Interviewer: What is the target, and what is its site like?

Designer: It is mesaconyl-CoA hydratase, or possibly one domain of it. The site combines helices and loops, with both hydrophobic and polar residues. Nothing here is measured: structures and effects on binding are all computed predictions.

Interviewer: The target sequence is: MSESVDAKPRRIVQRGLWFEEFETGAVYEHRPGRTVTEADNVLFTTLTMNTQALHLDAAFADELPPFNARLVNSMFTLSTLVGLSVAQLTQGTIVGNLGFSEIAFPKPVFHGDTLYAETEIVEKRESRSRPGEGIVTFAHTGRNQHGDVVATAVRKTMVRKRPEGQ

The starting minibinder, 89 residues long, is: GQAEFMAEFMQLDFNSQAELMSLLAANGGKADEKEMEKFRKKYLKKYEKLFKKYMDDGDSGVTEDSFAKFRASFEANFEAFMERMAALQ

Predicted structure:
Amino acid sequence: MSESVDAKPRRIVQRGLWFEEFETGAVYEHRPGRTVTEADNVLFTTLTMNTQALHLDAAFADELPPFNARLVNSMFTLSTLVGLSVAQLTQGTIVGNLGFSEIAFPKPVFHGDTLYAETEIVEKRESRSRPGEGIVTFAHTGRNQHGDVVATAVRKTMVRKRPEGQ
Amino acid sequence: GQAEFMAEFMQLDFNSQAELMSLLAANGGKADEKEMEKFRKKYLKKYEKLFKKYMDDGDSGVTEDSFAKFRASFEANFEAFMERMAALQ
Repeated sequence: MSESVDAKPRRIVQRGLWFEEFETGAVYEHRPGRTVTEADNVLFTTLTMNTQALHLDAAFADELPPFNARLVNSMFTLSTLVGLSVAQLTQGTIVGNLGFSEIAFPKPVFHGDTLYAETEIVEKRESRSRPGEGIVTFAHTGRNQHGDVVATAVRKTMVRKRPEGQ
Repeated sequence: GQAEFMAEFMQLDFNSQAELMSLLAANGGKADEKEMEKFRKKYLKKYEKLFKKYMDDGDSGVTEDSFAKFRASFEANFEAFMERMAALQ
């Protein structure tokens, strides 16, 4: 009996993009969004040893104009913005994060808001010193459920080129 | 207005968290008292400038009382942080 009759199904592993697959100037819209909860903000803030009452103490924050509620930690928002991009862009294909620039938080995030991320490919270039790798510059934008921009950041990453035979 | 104040506040809050982490990393996780006092004065002054800038903006919601409460909270948090770091030594 020939092996062709018993061929096994092709197995496809979930991944982000190889360097060659990024389209300069394209905007990748990431889904699903992520609703921010009180538990997220409290856990992240305390995990990172931040004790600010504005993030943690409702009795304090509810009485503090103009906030009038606990403010979601901007470090959490930035981290979640990057995290929302991972499955589509860098899952299993990133070598390393080379750094951030141009970080801003145009509008606040509060418990119950939903974060959506999108990423523009600003530029990419091959690495001269690391031939199987390239550098991709991402412009990340986070929006709430109303379309308001709540976070932006520029990020450079080292990304693997496509392996031979793939 | 209020939106502009909030955006500037969150930027300052992010920057202060990032600077604190950098100071701790440079000192091997230990809080050097002189560097930490310099940090406290720097950011308290930046927050004061920010609140004062928007107290004259009637649409901001920022008041002298709201700054006073924030200042007290910032000072208390900093003192608690320094006590925690001293206890770890």

Each design is compared with the reference, meaning the best so far. Would you expect Ala7Met to loosen this binder's hold?

Designer: No, the predicted hold is about the same. The side chain in the binder's first helix grows, but neither version can be placed reliably on the target. The start remains the reference.

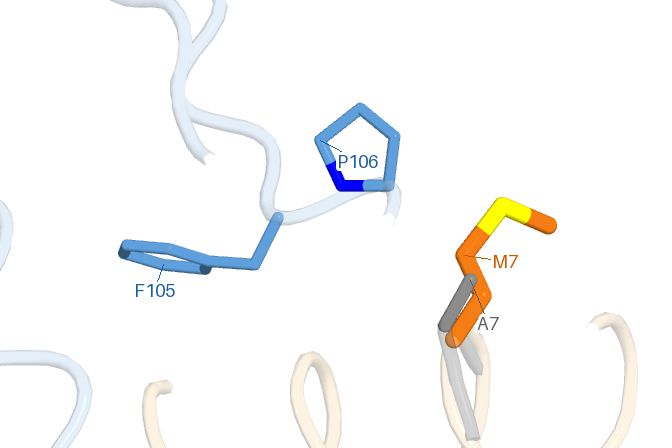
Ala7Met near target Phe105 and Pro106, with the old side chain gray, the new one orange and target residues blue. These views use one predicted model apiece and draw its polar contacts as dashes; only those that persist from model to model count as bonds in the text.

Interviewer: With Met10Leu, Asp13His, Phe14Asn and Arg84Tyr, does it bind more tightly or more loosely?

Designer: More loosely, by prediction. The first helix loses an acid and a hydrophobic ring, and the third loses a positive charge. Without a dependable pose, contacts cannot explain the decline.

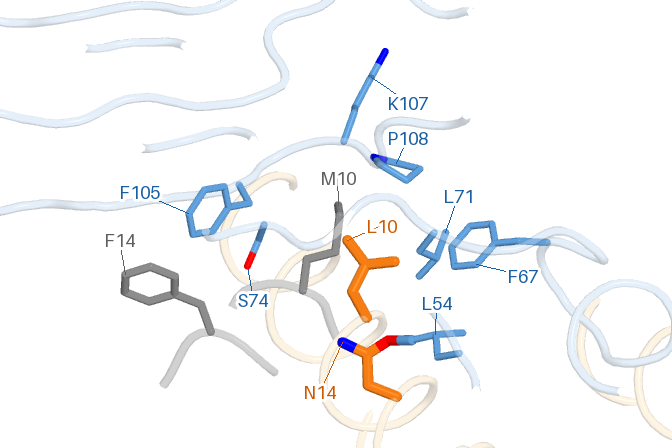
Met10Leu and Phe14Asn with target Leu71, Ser74, Phe105 and Pro108.

Interviewer: Do Ala7Ser and Phe9Ser weaken binding?

Designer: Yes, they are predicted to. Serine favors a helix less than either original residue, so the first helix may suffer, but there are no trustworthy contacts to judge from.

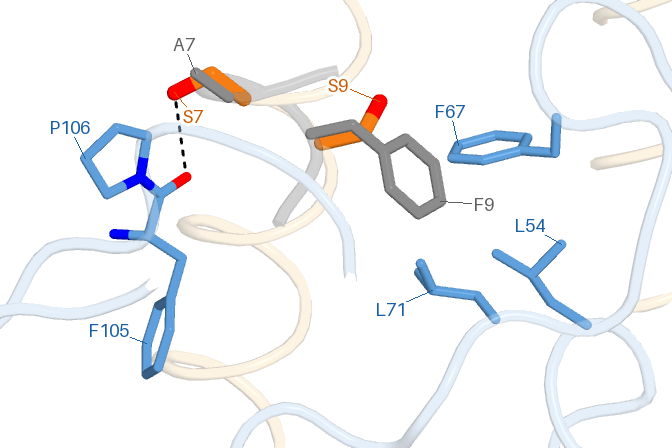
Ala7Ser and Phe9Ser with target Leu54, Phe67 and Pro106.

Interviewer: Is binding better after Phe9Ile, Phe14Met, Phe74Met and Arg84Gln, or not?

Designer: No, predicted binding is worse. Aromatic rings disappear from the first and third helices, but the placement stays uncertain and no single mutation can be blamed.

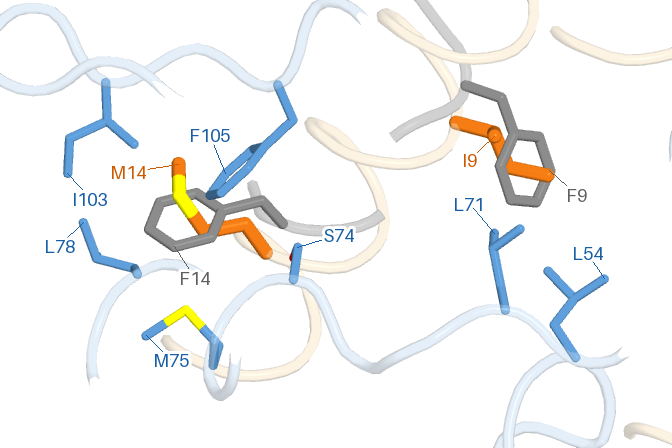
Phe14Met and Phe9Ile with target Leu54, Leu71, Met75 and Phe105.

Interviewer: Any binding benefit from Phe5Tyr, Ala7Ser, Lys69Arg and Phe70Tyr?

Designer: No predicted benefit or harm, although a defined pose appears. Binder Tyr5 rests on target Pro66, and Ser7 hydrogen-bonds to the backbone of target Phe105. Binder Arg69 bonds to the target backbone at Phe60 and Glu63, while Tyr70 only grazes the surface. These contacts bring no overall gain, so the mutations are dropped.

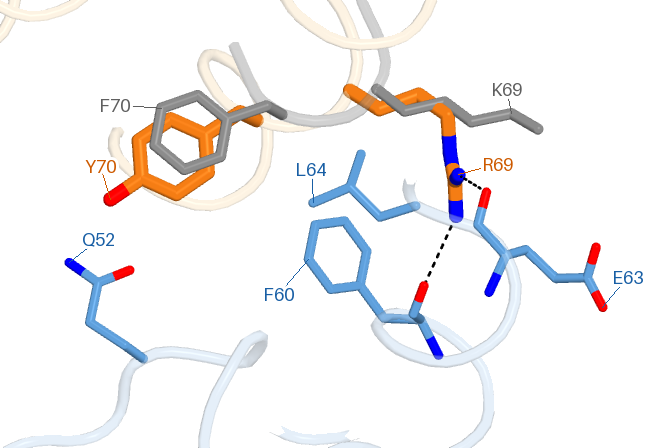
Lys69Arg and Phe70Tyr with target Gln52, Phe60, Glu63 and Leu64.

Interviewer: Would you expect Ser66Arg to loosen the hold?

Designer: Yes, the modelled hold loosens. A small residue in the third helix becomes long and charged, but neither version docks clearly enough to show why that hurts.

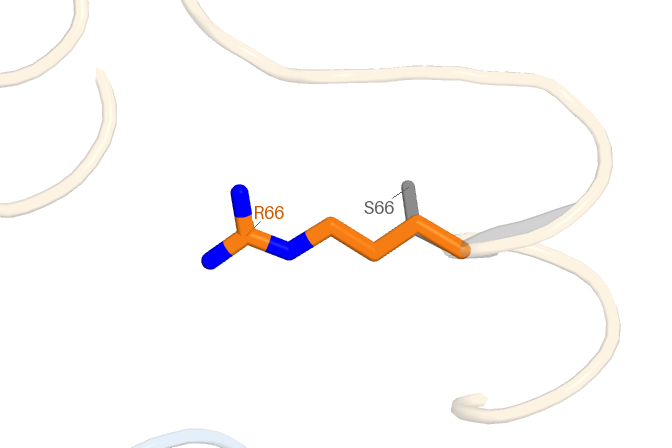
Ser66Arg, with the old binder laid onto the new pose and no target residue close enough to draw.

Interviewer: Does the Gln17His design bind more tightly or more loosely than the reference?

Designer: Far more tightly, the prediction says, and the binder now takes a clear pose. From the first helix, His17 hydrogen-bonds to target Thr48, including its backbone, and to Asn50, while lying against Asn50 and Met75. Its rigid ring can donate and accept hydrogen bonds and offers a flat face for packing, which probably suits this partly polar spot better than flexible glutamine. This becomes the reference.

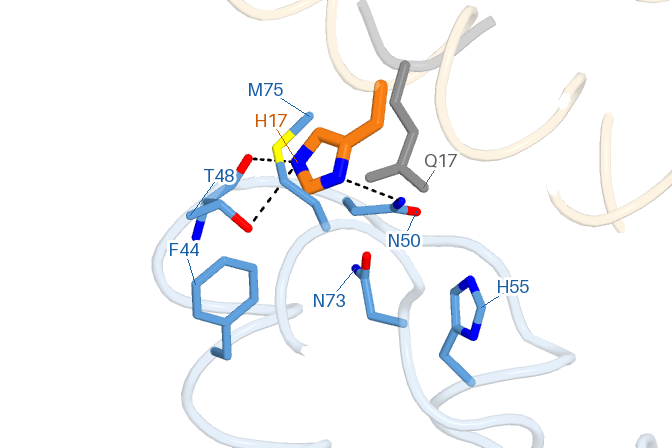
Gln17His with target Thr48, Asn50, Asn73 and Met75.

Interviewer: Does Phe14Tyr weaken binding?

Designer: Yes, the predicted loss is large. Binder Phe14 nestles among target Ser74, Met75, Leu78, Ile103 and Phe105, and with tyrosine the pose becomes uncertain. This mostly hydrophobic pocket may lack room or a partner for the added hydroxyl.

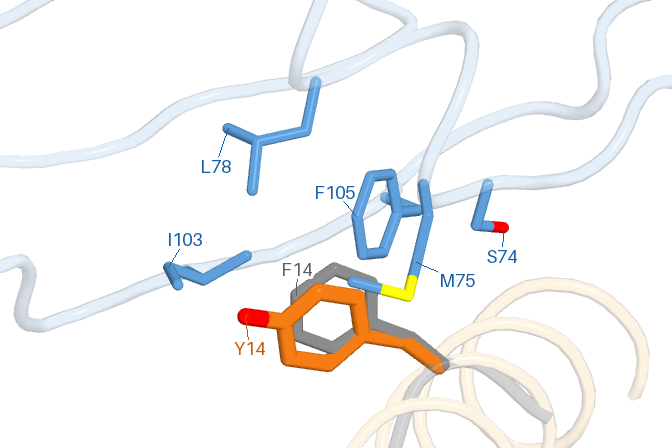
Phe14Tyr with target Ser74, Met75, Leu78, Ile103 and Phe105.

Interviewer: Is binding better after Asp13Tyr and Ala18Arg?

Designer: No, it is computed to be far worse, with no reliable placement. In the reference, binder Asp13 hydrogen-bonds to target His55, and Ala18 brushes target Met75. Losing that bond or crowding the interface with larger side chains could be responsible.

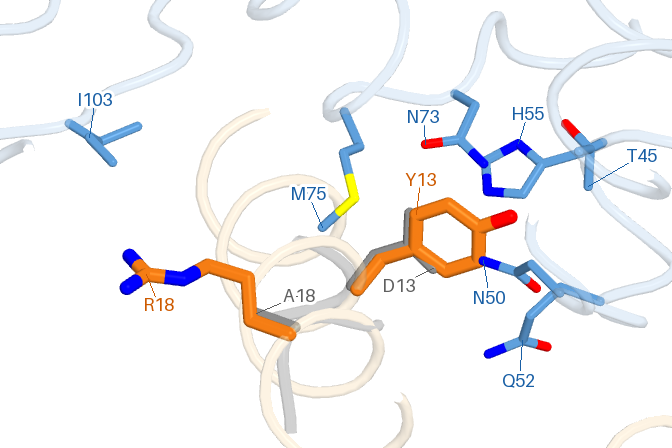
Asp13Tyr and Ala18Arg laid onto the earlier pose, with target His55, Asn73 and Met75.

Interviewer: Any benefit from Met10Gln and Met21Leu?

Designer: Yes, a predicted benefit. Binder Met10 only packs, against target Leu71, Phe105, Lys107 and Pro108. Gln10 keeps most of that packing and adds hydrogen bonds to the backbone of Phe105 and Lys107, so its amide seems well suited to this loop. Binder Leu21 keeps the contact with target Thr48 and also reaches Met75. Either mutation could supply the gain, and both enter the reference.

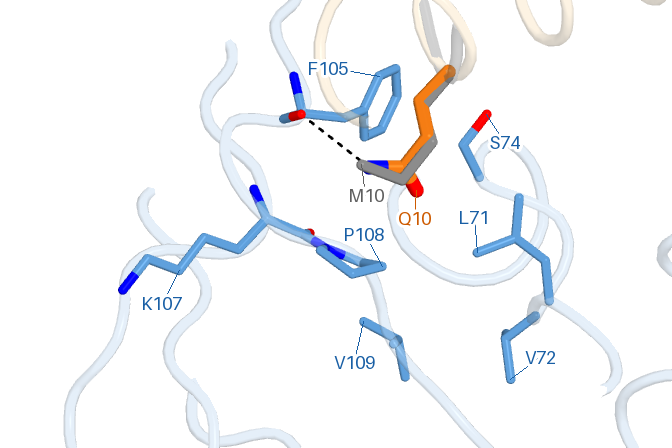
Met10Gln with target Leu71, Phe105, Lys107 and Pro108.

Interviewer: Would you expect Asn77Gly to loosen the hold?

Designer: No, the expected hold is essentially unchanged. Asn77, in the binder's third helix, lies against target Thr51 and hydrogen-bonds to its backbone. Glycine bonds to Thr51 through its own backbone, which may compensate. The reference keeps asparagine.

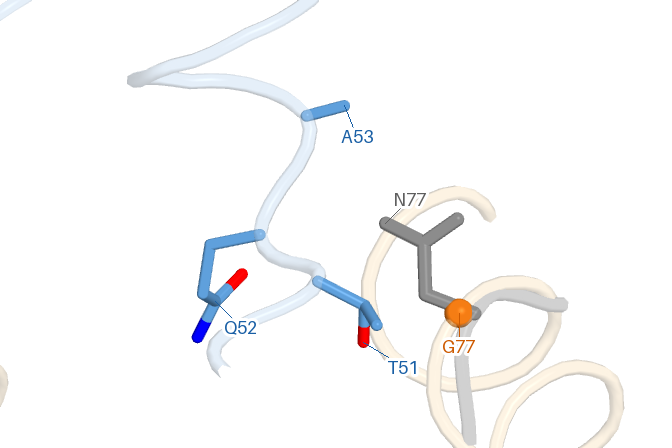
Asn77Gly with target Thr51, Gln52 and Ala53.

Interviewer: Is binding tighter or looser with Leu20Gln?

Designer: Looser, as modelled. Either side chain in this first-helix position only skims target Met49, so the contacts don't explain the loss.

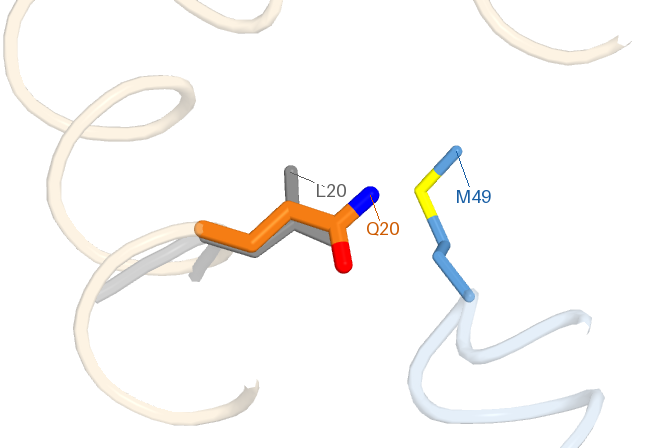
Leu20Gln with target Met49.

Interviewer: Do Phe9Gln, Phe14Met, Phe74Leu and Asn77Gly weaken binding?

Designer: Yes, predicted binding falls sharply and the pose is no longer dependable. Binder Phe9 normally covers target Leu54, Phe67 and Leu71, and Phe14 fills its pocket. Those rings are the likelier losses, since binder Phe74 hardly meets target Gln52 and Asn77Gly alone is neutral, but this design doesn't separate them.

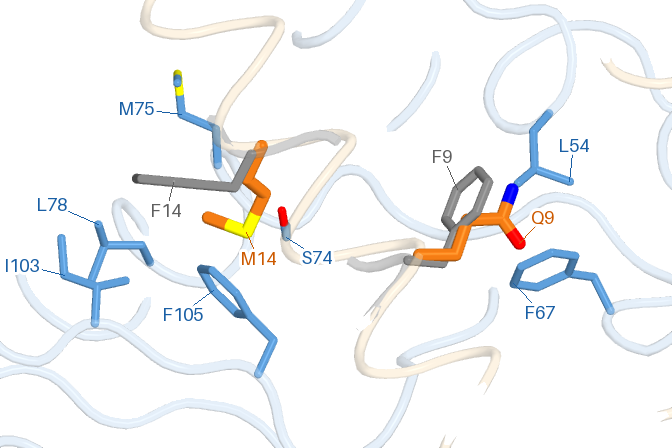
Phe14Met and Phe9Gln laid onto the earlier pose, with target Leu54, Phe67, Met75 and Phe105.

Interviewer: Is binding better after Ala3Met, Phe5Tyr, Phe14Val and Leu21Val, or not?

Designer: It is predicted to be much worse, without a settled pose. In the reference, binder Phe5 leans on target Pro66 and Phe67, and Ala3 just reaches target Pro106. The valines may be too short to replace binder Phe14 and Leu21, and valine is a poor helix former, though any of these mutations could contribute.

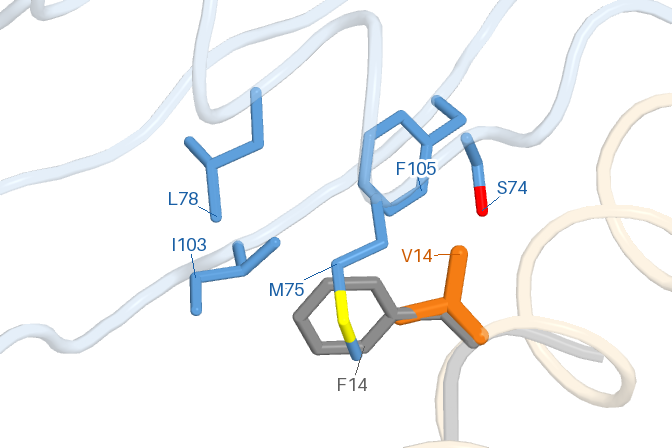
Phe14Val laid onto the earlier pose, with target Met75, Leu78, Ile103 and Phe105.

Interviewer: Any benefit from Ala7Gly, Phe14Tyr, Ala18Ile and Phe81Trp?

Designer: None. They are a large predicted liability, and the placement becomes unclear. Phe14Tyr is very damaging alone and may suffice to explain it. The other mutations alter binder residues touching target Pro106, Met75 and Met49, with unknown individual effects.

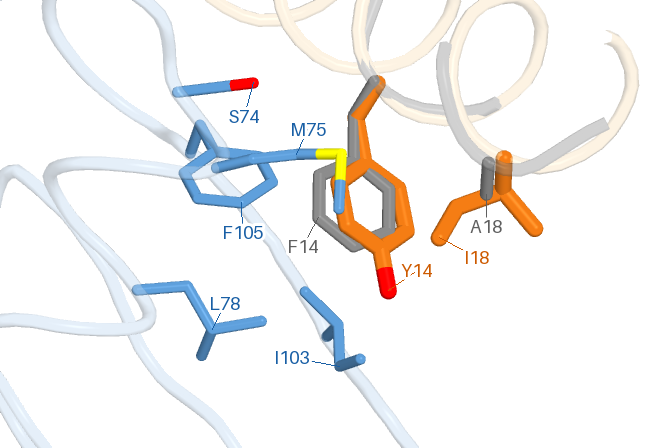
Phe14Tyr and Ala18Ile with target Met75, Leu78, Ile103 and Phe105.

Interviewer: Would you expect Ala7Gly with Phe81Tyr to loosen the hold?

Designer: Yes, the computed hold loosens greatly, although a pose survives. Binder Ala7 sits against target Pro106, and Phe81 against target Met49. Both contacts fade to a light touch, and a new one between binder Lys69 and target Leu64 doesn't make up for it. Glycine removes a methyl and may destabilize the helix, while tyrosine's hydroxyl may fit poorly beside methionine.

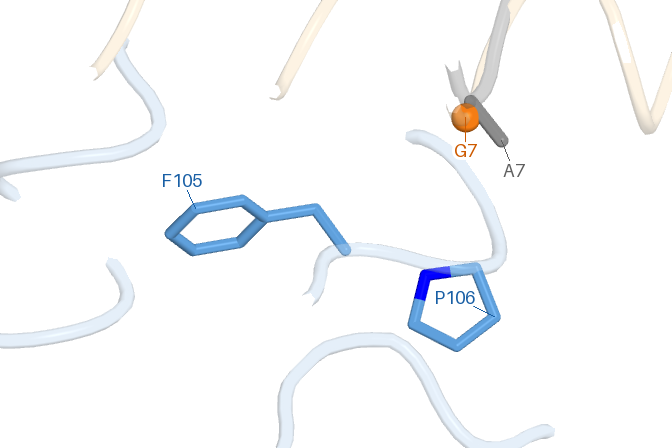
Ala7Gly with target Phe105 and Pro106.

Interviewer: With Phe9Tyr and Leu21Phe, does it bind more tightly or more loosely?

Designer: Far more loosely in the prediction, which no longer places it reliably. Position 9 brings a hydroxyl to the hydrophobic patch of target Leu54, Phe67 and Leu71, and position 21 brings a bulky ring toward target Thr48 and Met75. Either could spoil the fit.

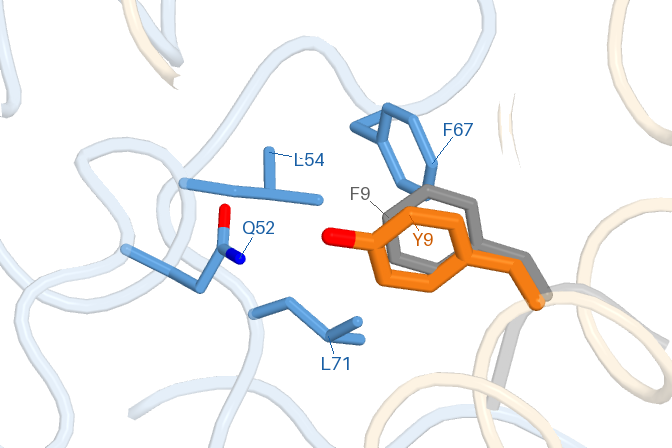
Phe9Tyr with target Gln52, Leu54, Phe67 and Leu71.

Interviewer: Do Ala3Asp, Ser73Gly, Asn77Gly and Ala80Gln weaken binding?

Designer: No, they are predicted to strengthen it. Binder Asp3 trades alanine's faint contact with target Pro106 for a salt bridge to Lys107. Binder Gly73 touches target Phe60 more lightly than serine does, Gly77 bonds through its backbone to target Thr51, and Gln80 makes no lasting contact.

Elsewhere, binder Val62 and Thr63 now meet target Pro66 and Pro65 respectively, and binder Ser66 hydrogen-bonds to the Pro65 backbone, while Gln10 loses target Leu71. The charge pair may help, and the glycines may let the third helix settle differently, but no mutation earns the credit alone. All are kept.

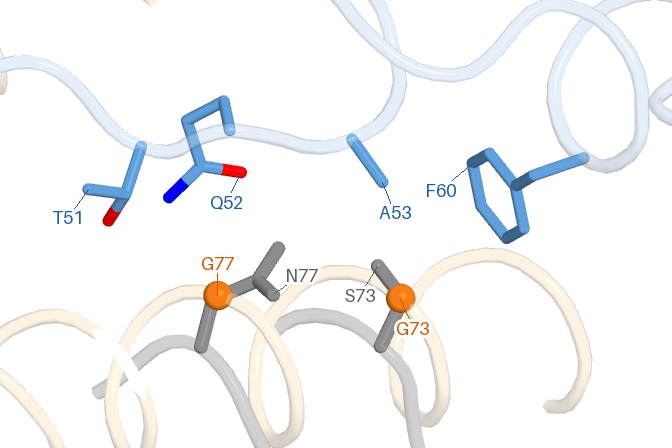
Asn77Gly and Ser73Gly with target Thr51, Gln52, Ala53 and Phe60.

Interviewer: Which design is best overall?

Designer: That one, with predicted binding far better than the start. It carries Ala3Asp, Met10Gln, Gln17His, Met21Leu, Ser73Gly, Asn77Gly and Ala80Gln.

Its sequence is: GQDEFMAEFQQLDFNSHAELLSLLAANGGKADEKEMEKFRKKYLKKYEKLFKKYMDDGDSGVTEDSFAKFRAGFEAGFEQFMERMAALQ

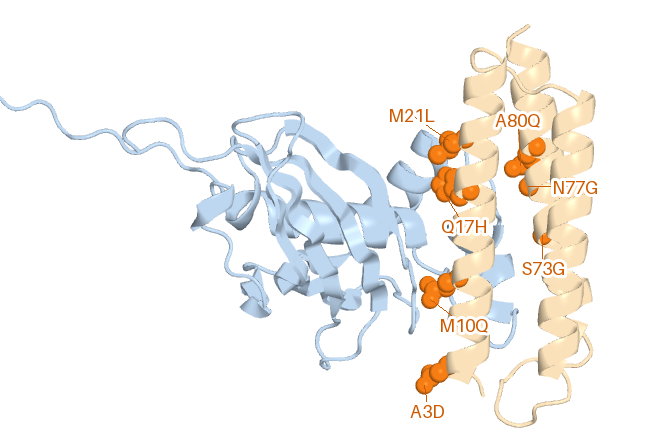
The whole final complex, with the target pale blue, the binder pale orange and side chains that differ from the start as orange spheres.

Interviewer: What does this target want from a binder?

Designer: The predictions favor a first helix that combines hydrophobic packing with well-placed polar groups. Histidine at 17 gives the clearest single gain, and in the final complex it hydrogen-bonds to target Thr48, Asn50 and Asn73. Phenylalanine at 14 suits the pocket of target Met75, Leu78, Ile103 and Phe105.

With less certainty, because they are changed only in groups, the predictions favor binder Phe9 against target Leu54, Phe67 and Leu71, an amide at 10 for the target's loop backbone, aspartate at 13 for target His55, and an acid at 3 for target Lys107. They also favor alanine at 7 beside target Pro106, and nonpolar Leu21 and Phe81 around target Met49. Glycine is tolerated at 77 and, in combination, at 73.

They argue against tyrosine at 14 and glutamine at 20, and more tentatively against hydroxyls at 9 or 81, smaller side chains at 9 or 14, glycine at 7, and extra bulk at 13, 18 or 21.